A nanobody against a bacterial magnesium transporter

A tyrosine on one strand of the target, a bacterial magnesium transporter or a domain of one, lay where the nanobody's CDR2 and CDR3 converged. Around it were more strands and loops rich in proline. All structures and binding effects described here came from computational prediction, with nothing measured at the bench.

Target sequence: MPGLTARLDKLVYHYGGKCLPPGKPHAFVYFITLRNISDHTVTLLGRKWVIAQADGNRLVVEGDKIVGETPRLAPGEEFSYNSYHVTGIDAVAHGSFHGIDEQGRRVFTVLPPFAMQIPAGSPDPSCSYDNDGDEPGYSPS

Starting nanobody: QLQLVESGGGLVQAGGSMRLSCAASRNKRIDVMGWHRQAPGKQRELVAKIFKDYTMYADSVKGRFTISRDNTKNTVYLQMNSLKVEDTAVYYCAAFSLSTGQQYWGQGTQVTVSS

Computed backbone of the complex, before any changes:
Amino acid sequence: MPGLTARLDKLVYHYGGKCLPPGKPHAFVYFITLRNISDHTVTLLGRKWVIAQADGNRLVVEGDKIVGETPRLAPGEEFSYNSYHVTGIDAVAHGSFHGIDEQGRRVFTVLPPFAMQIPAGSPDPSCSYDNDGDEPGYSPS
Amino acid sequence: QLQLVESGGGLVQAGGSMRLSCAASRNKRIDVMGWHRQAPGKQRELVAKIFKDYTMYADSVKGRFTISRDNTKNTVYLQMNSLKVEDTAVYYCAAFSLSTGQQYWGQGTQVTVSS
Repeated sequence: MPGLTARLDKLVYHYGGKCLPPGKPHAFVYFITLRNISDHTVTLLGRKWVIAQADGNRLVVEGDKIVGETPRLAPGEEFSYNSYHVTGIDAVAHGSFHGIDEQGRRVFTVLPPFAMQIPAGSPDPSCSYDNDGDEPGYSPS
Repeated sequence: QLQLVESGGGLVQAGGSMRLSCAASRNKRIDVMGWHRQAPGKQRELVAKIFKDYTMYADSVKGRFTISRDNTKNTVYLQMNSLKVEDTAVYYCAAFSLSTGQQYWGQGTQVTVSS
């Protein structure tokens, strides 16, 4: 059994519309929890994402740190965070995380793949943008 | 609660320059930041926004205004050069969080460009 696990806690869809770059108006916000299930302290060092798009293309994002941090997890400790992918097309996300334990050994875990499916129908914008002639396109809560 | 604190603004002669700043009051992740303005008798309009490396400008300010961001301070800036009388407006800082789906507004700062 690996000494590190990853799980997707929640996936939230937003239609960002004109607040997001042209051609990528859809945002999928993923919430991840990493847990140290080993008997050693583990420091998380980085992640890799492979985004398999519905058109057959792949986007690879790899880098140091997780949301700017390198969490140090004692046995049984968790680290939770959220991040996002903006897209114009359906995709499947493949995430992996890596780190090092207190003895210098590498640790690695793979998140089960998850679908980012753009909902059918007419989306309501999460980030309002007003076109000419109307009130500003925000909704105060 | 997130608050946007604007600074800068004031009176400037046409052809001059001015820099606006807006800082988020809390250390929360803000994904989109930008500036809107409302001139007297007009509707509020987008001036500029920034999301990661993506920037967008209203056509009326392209080449004269520059938006930038310091993520370590959660602060957005608007450098306004070659100011014109028609740039006179209240300028509002705006922010949007993808994680919550919430949009936030500052209180506004007056920019007055005299001829």

Numbering ran sequentially along each chain, without an antibody scheme. At the start, binder F51, K52 and L98 surrounded that tyrosine, target Y84. Binder F96 rested against target S126 and C127, while the framework reached target G133, D134 and P136.

The first candidate carried F51Y/Q102E. F51, in CDR2, lay among target L20, P21, Y84 and V86, while Q102 in CDR3 had no consistent partner. The pair was predicted to impair binding, and the nanobody could not be placed reliably. A hydroxyl may have been unwelcome in that largely nonpolar patch, but the added charge could also have been responsible.

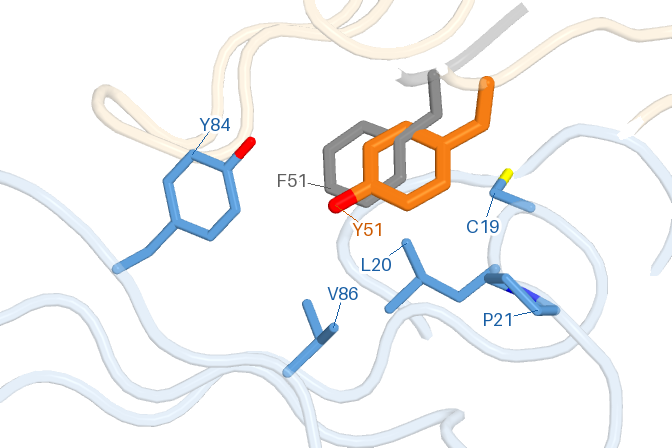
F51Y is shown with the old side chain gray, the new one orange, and target C19, L20, P21, Y84 and V86 blue. Each close-up shows one of several predicted models, with close polar atoms joined by dashes; only those that persist from model to model count as bonds in the text.

D31Y/G101A changed a CDR1 aspartate that grazed target Y84 and a CDR3 glycine that brushed target H14 and S126. Computed binding went down relative to the start, and no dependable arrangement emerged. Both swaps added bulk, so crowding at either site was possible.

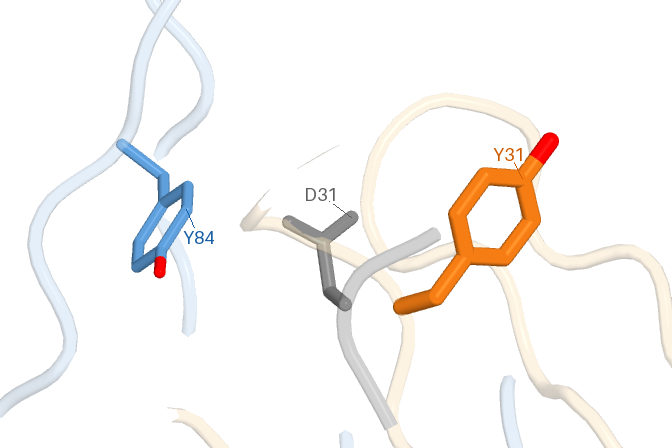
D31Y appears beside target Y84, with the variant laid onto the earlier design's pose.

R29I replaced a CDR1 arginine that hydrogen-bonded to both the backbone and side chain of target N82. The swap was predicted to weaken binding, and the start remained the incumbent. The docking became uncertain, plausibly because an isoleucine side chain cannot form hydrogen bonds.

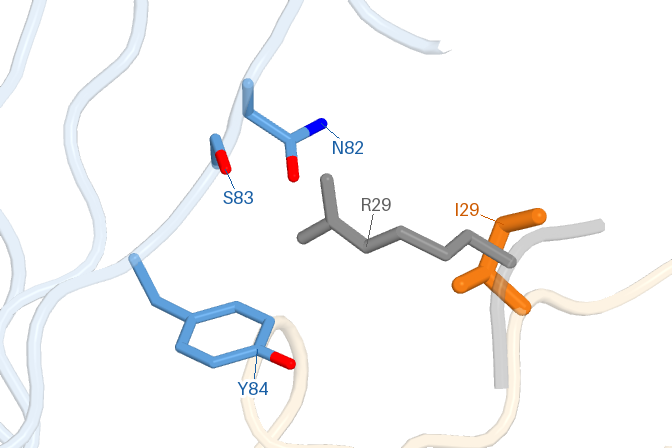
R29I is drawn with target N82, S83 and Y84.

Next came I30L/Q103S. I30 in CDR1 had no lasting contact, and Q103 in CDR3 only skimmed target C127 and S128. The pair was predicted to improve binding and became the incumbent. L30 also lacked a steady partner, and S103 lightly touched target S126, C127, S128 and Y138. Elsewhere, binder V32 gained packing against target C19, and binder Y54 against target L20. The benefit may therefore have been indirect, and it could not be assigned to either swap.

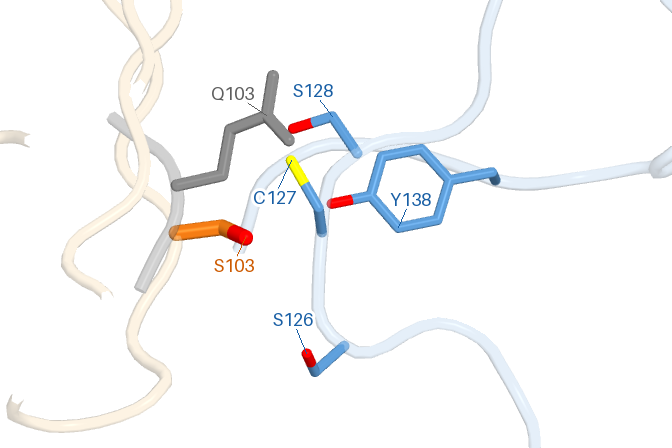
Q103S is shown near target S126, C127, S128 and Y138.

A94W altered an alanine at the base of CDR3 that had no regular contact with the target. It was predicted to be tolerated, with binding about the same, and was not kept. The tryptophan lay against target C19, C127 and Y129, and a shift in pose brought binder L46 and K49 to target Y129. However, binder V32 and K49 left target C19, and binder H36 lost its hydrogen bond to the backbone of target Y129. Gains and losses may have cancelled.

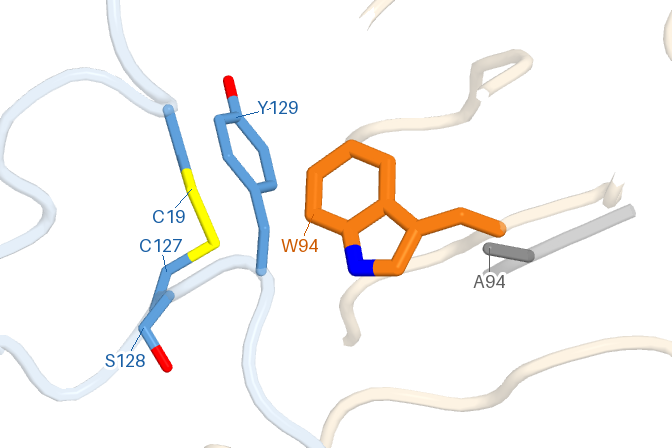
A94W appears with target C19, C127, S128 and Y129.

K52N replaced the CDR2 lysine resting on target Y84. Computed binding was essentially unchanged, so the lysine stayed. The asparagine hydrogen-bonded to the same tyrosine, apparently an even trade for the packing in this background.

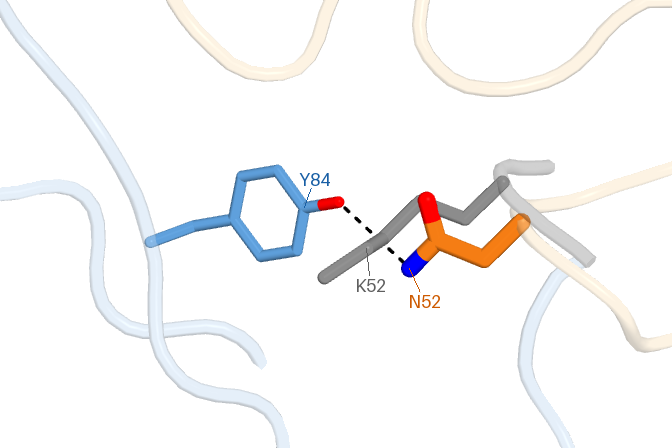
K52N is drawn beside target Y84.

R29I was then tried in the incumbent carrying I30L/Q103S, where the arginine still held target N82. The swap was predicted to be damaging and was dropped. I29 found no stable partner, and binder Y54 lost target L20. The same result in two backgrounds suggested that the arginine's hydrogen bonds helped anchor CDR1.

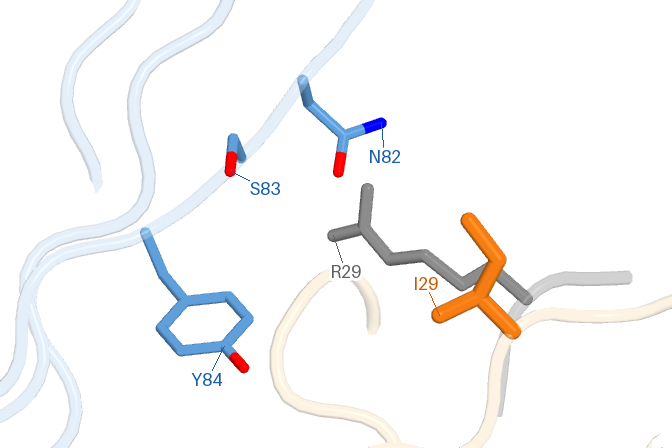
R29I is shown alongside target N82, S83 and Y84.

S99A/S103N changed two CDR3 serines with only glancing contacts, S99 with target V29, F31 and N82, and S103 with target S126 to S128 and Y138. Computed binding went up, and both swaps were carried forward. A99 stayed as peripheral as the serine had been. N103 hydrogen-bonded to the backbone of target S126 and S128, and also bonded to and packed against S128 itself. An amide, being both donor and acceptor, seemed well suited to that loop, although this candidate did not separate the swaps.

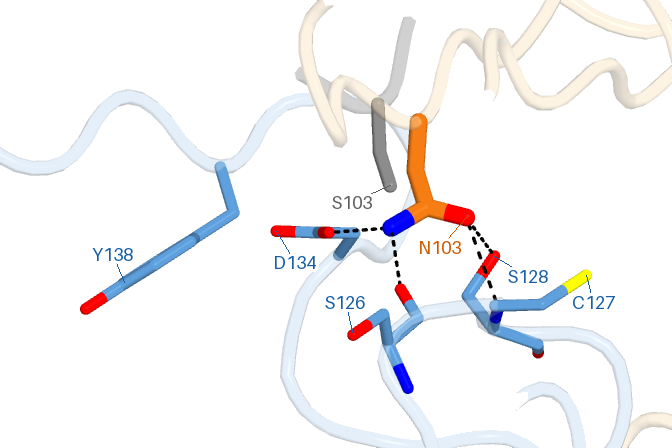
S103N appears with target S126, C127, S128, D134 and Y138.

K52N returned on this new incumbent, again replacing a lysine that leaned on target Y84. This time it was predicted to strengthen binding and was kept. N52 hydrogen-bonded to target Y84 just as before, so the contacts did not explain the difference. Its value seemed to depend on the intervening CDR3 changes.

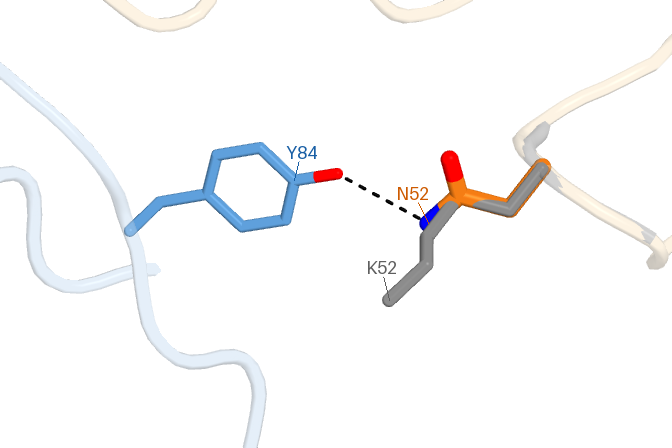
K52N is shown next to target Y84.

N103S exchanged the asparagine that bonded to target S126 and S128 and lay against C127 and S128. The swap was predicted to impair binding, and N103 stayed. Serine retained only a hydrogen bond to the backbone of target S128. This candidate isolated position 103, and suggested that the longer amide bridged a stretch of loop that a hydroxyl could not.

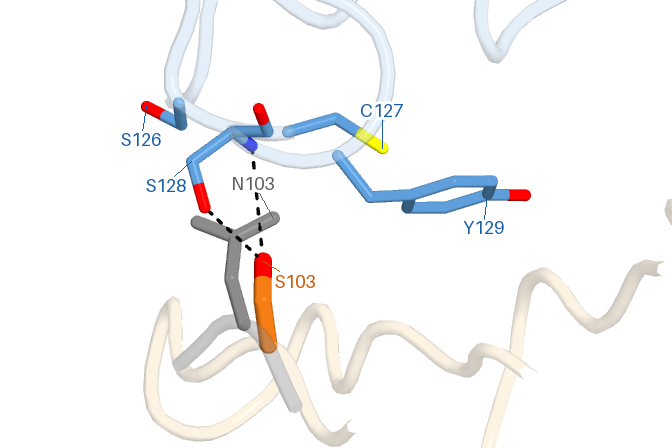
N103S is drawn with target S126, C127, S128 and Y129.

K28I replaced a CDR1 lysine that made no persistent contact. It was predicted to be advantageous and joined the incumbent. The isoleucine made none either, but the pose moved: binder R29 reached target V67 and binder L30 met target N82 and S83, while binder Y54 left target L20. The swap probably acted through its neighbours, by changing how CDR1 sat.

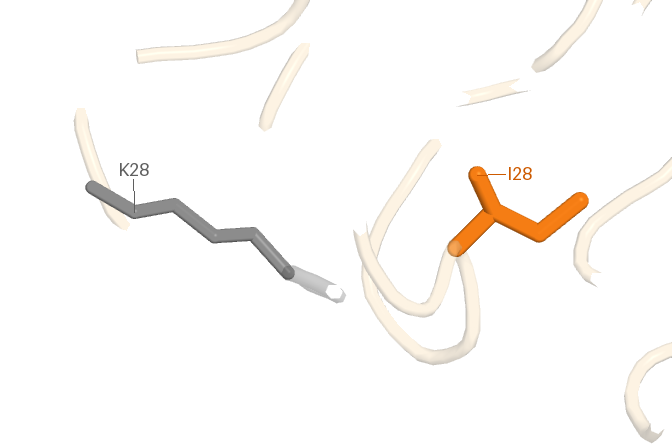
K28I is shown with the old binder laid onto the new pose and no target residue near enough to draw.

A95W changed a CDR3 alanine at the fringe of target Y129. Computed binding went down, so the alanine was retained. Despite its size, the tryptophan still only grazed that tyrosine. Binder K49 gained a salt bridge to target D130, but binder V32 lost its backbone hydrogen bond to target Y129, and binder F96 came off target G16. The ring probably disturbed nearby contacts while adding little of its own.

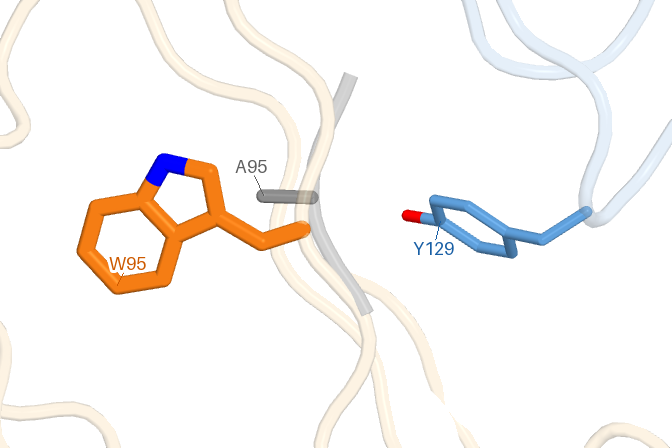
A95W appears beside target Y129.

In G34R/Y54T, the CDR1 glycine had lightly touched target Y129, and the CDR2 tyrosine had lain against target P21 and P22. The pair was predicted to weaken binding severely and was set aside. No trustworthy pose remained. Aromatic rings pack well on prolines, which threonine would cover poorly, and arginine may not have fitted in a glycine's space. Either could have caused the loss.

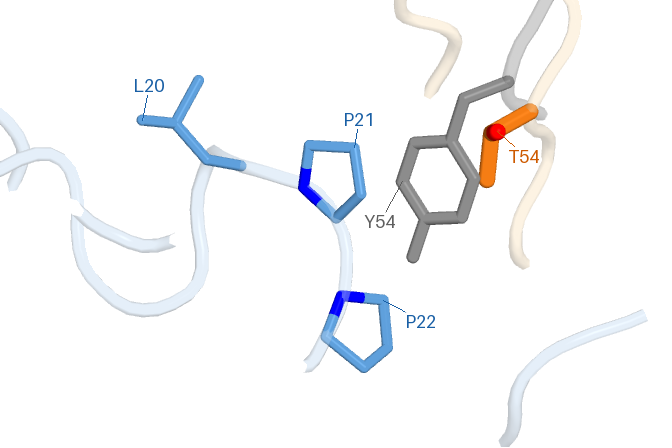
Y54T is drawn with target L20, P21 and P22.

A94W was tried again, now in an incumbent whose alanine already packed against target Y129. It was predicted to improve binding and was adopted. The tryptophan again met target C19, C127 and Y129, and as the pose shifted, binder L46 packed against that tyrosine and binder K49 hydrogen-bonded to it. In exchange, binder V32 lost its bond to target Y129, and binder N103 lost target C127 and the S128 backbone. The broad indole seemed to bridge two target loops, with a net benefit that depended on the surrounding sequence.

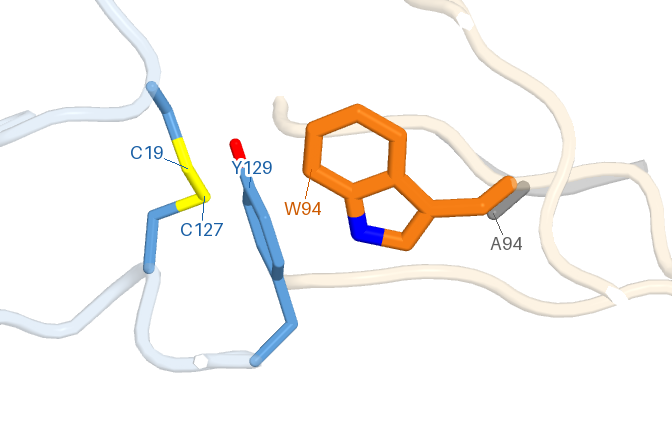
A94W is shown among target C19, C127 and Y129.

W94S/G101M replaced that tryptophan, seated on target C19, C127 and Y129, and the glycine bordering target H14 and S126. Computed binding went down sharply, and the incumbent stood. The complex could not be modelled with confidence. Serine presumably left the tryptophan's surface uncovered, but a small alanine had served there earlier, so crowding by methionine may also have mattered.

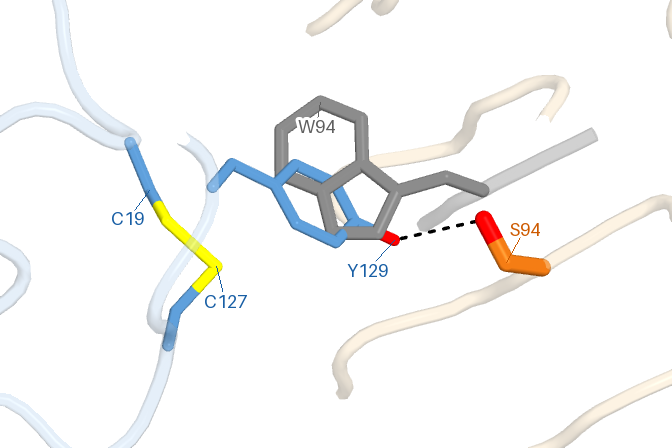
W94S appears with target C19, C127 and Y129.

N52D/F96E altered the asparagine bonded to target Y84 and the phenylalanine lying against target G16, S126 and C127. The pair was predicted to be highly damaging and was not kept. The nanobody had no convincing placement. Burying a carboxylate in place of a phenyl ring would probably be costly, though the aspartate's share was unknown.

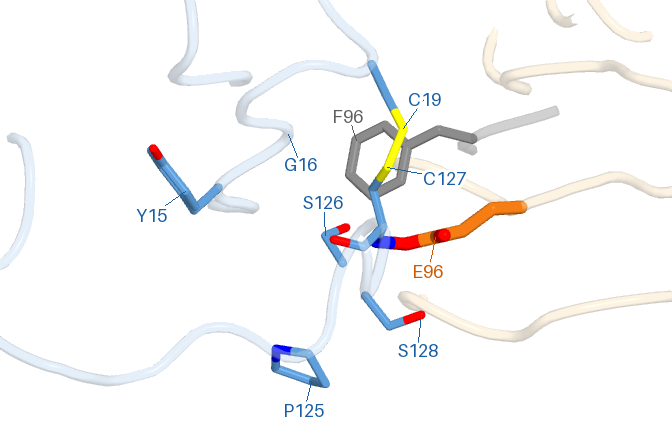
F96E is drawn with target Y15, G16, C19 and P125 to S128.

N52R/N103Q changed the asparagines that hydrogen-bonded to target Y84 and to the backbone of target S126, respectively. The pair was predicted to impair binding, leaving the incumbent in place. R52 packed against target Y84 without bonding to it, while Q103 met target C127 and bonded to the S128 backbone. In the shifted pose, binder F96 moved from target S126 to C19 and L20, and binder F51 lost target L20. One or both longer side chains may have pushed the interface out of register.

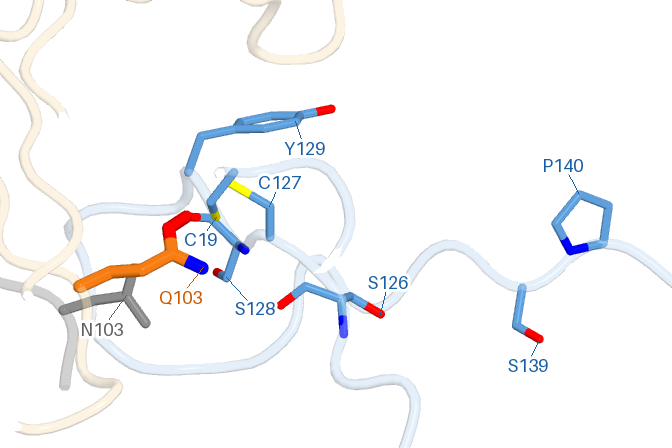
N103Q is shown with target C19, S126 to Y129, S139 and P140.

The best design of the series carried K28I/I30L/K52N/A94W/S99A/Q103N. Its interface was modelled confidently, and it was predicted to bind far better than the start.

Final nanobody: QLQLVESGGGLVQAGGSMRLSCAASRNIRLDVMGWHRQAPGKQRELVAKIFNDYTMYADSVKGRFTISRDNTKNTVYLQMNSLKVEDTAVYYCWAFSLATGQNYWGQGTQVTVSS

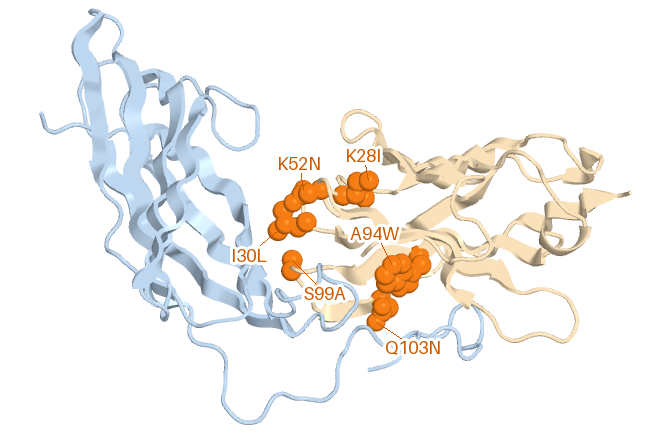
The whole final complex is shown with the target pale blue, the binder pale orange, and side chains that differ from the start as orange spheres.

Overall, the predictions favored an aromatic core on the binder: F51 against target L20, P21, Y84 and V86, Y54 on target P21 and P22, W94 across target C19, C127 and Y129, and F96 against target G16, S126 and C127. Binder L30 and L98 added nonpolar packing around target Y84, while binder H36, L46 and K49 engaged target Y129. Around this core they favored hydrogen bonds from binder R29 to target N82, binder N52 to target Y84, and binder N103 to the backbone of target S126, along with isoleucine at binder position 28, outside the contact surface. N52 and W94 were predicted to help only once other swaps were present.

The predictions disfavored isoleucine at binder position 29, tryptophan at 95 and serine in place of N103. On the less direct evidence of paired swaps, they also argued against making the core aromatics polar or charged, enlarging binder G34 or G101, and lengthening the side chains at 52 and 103.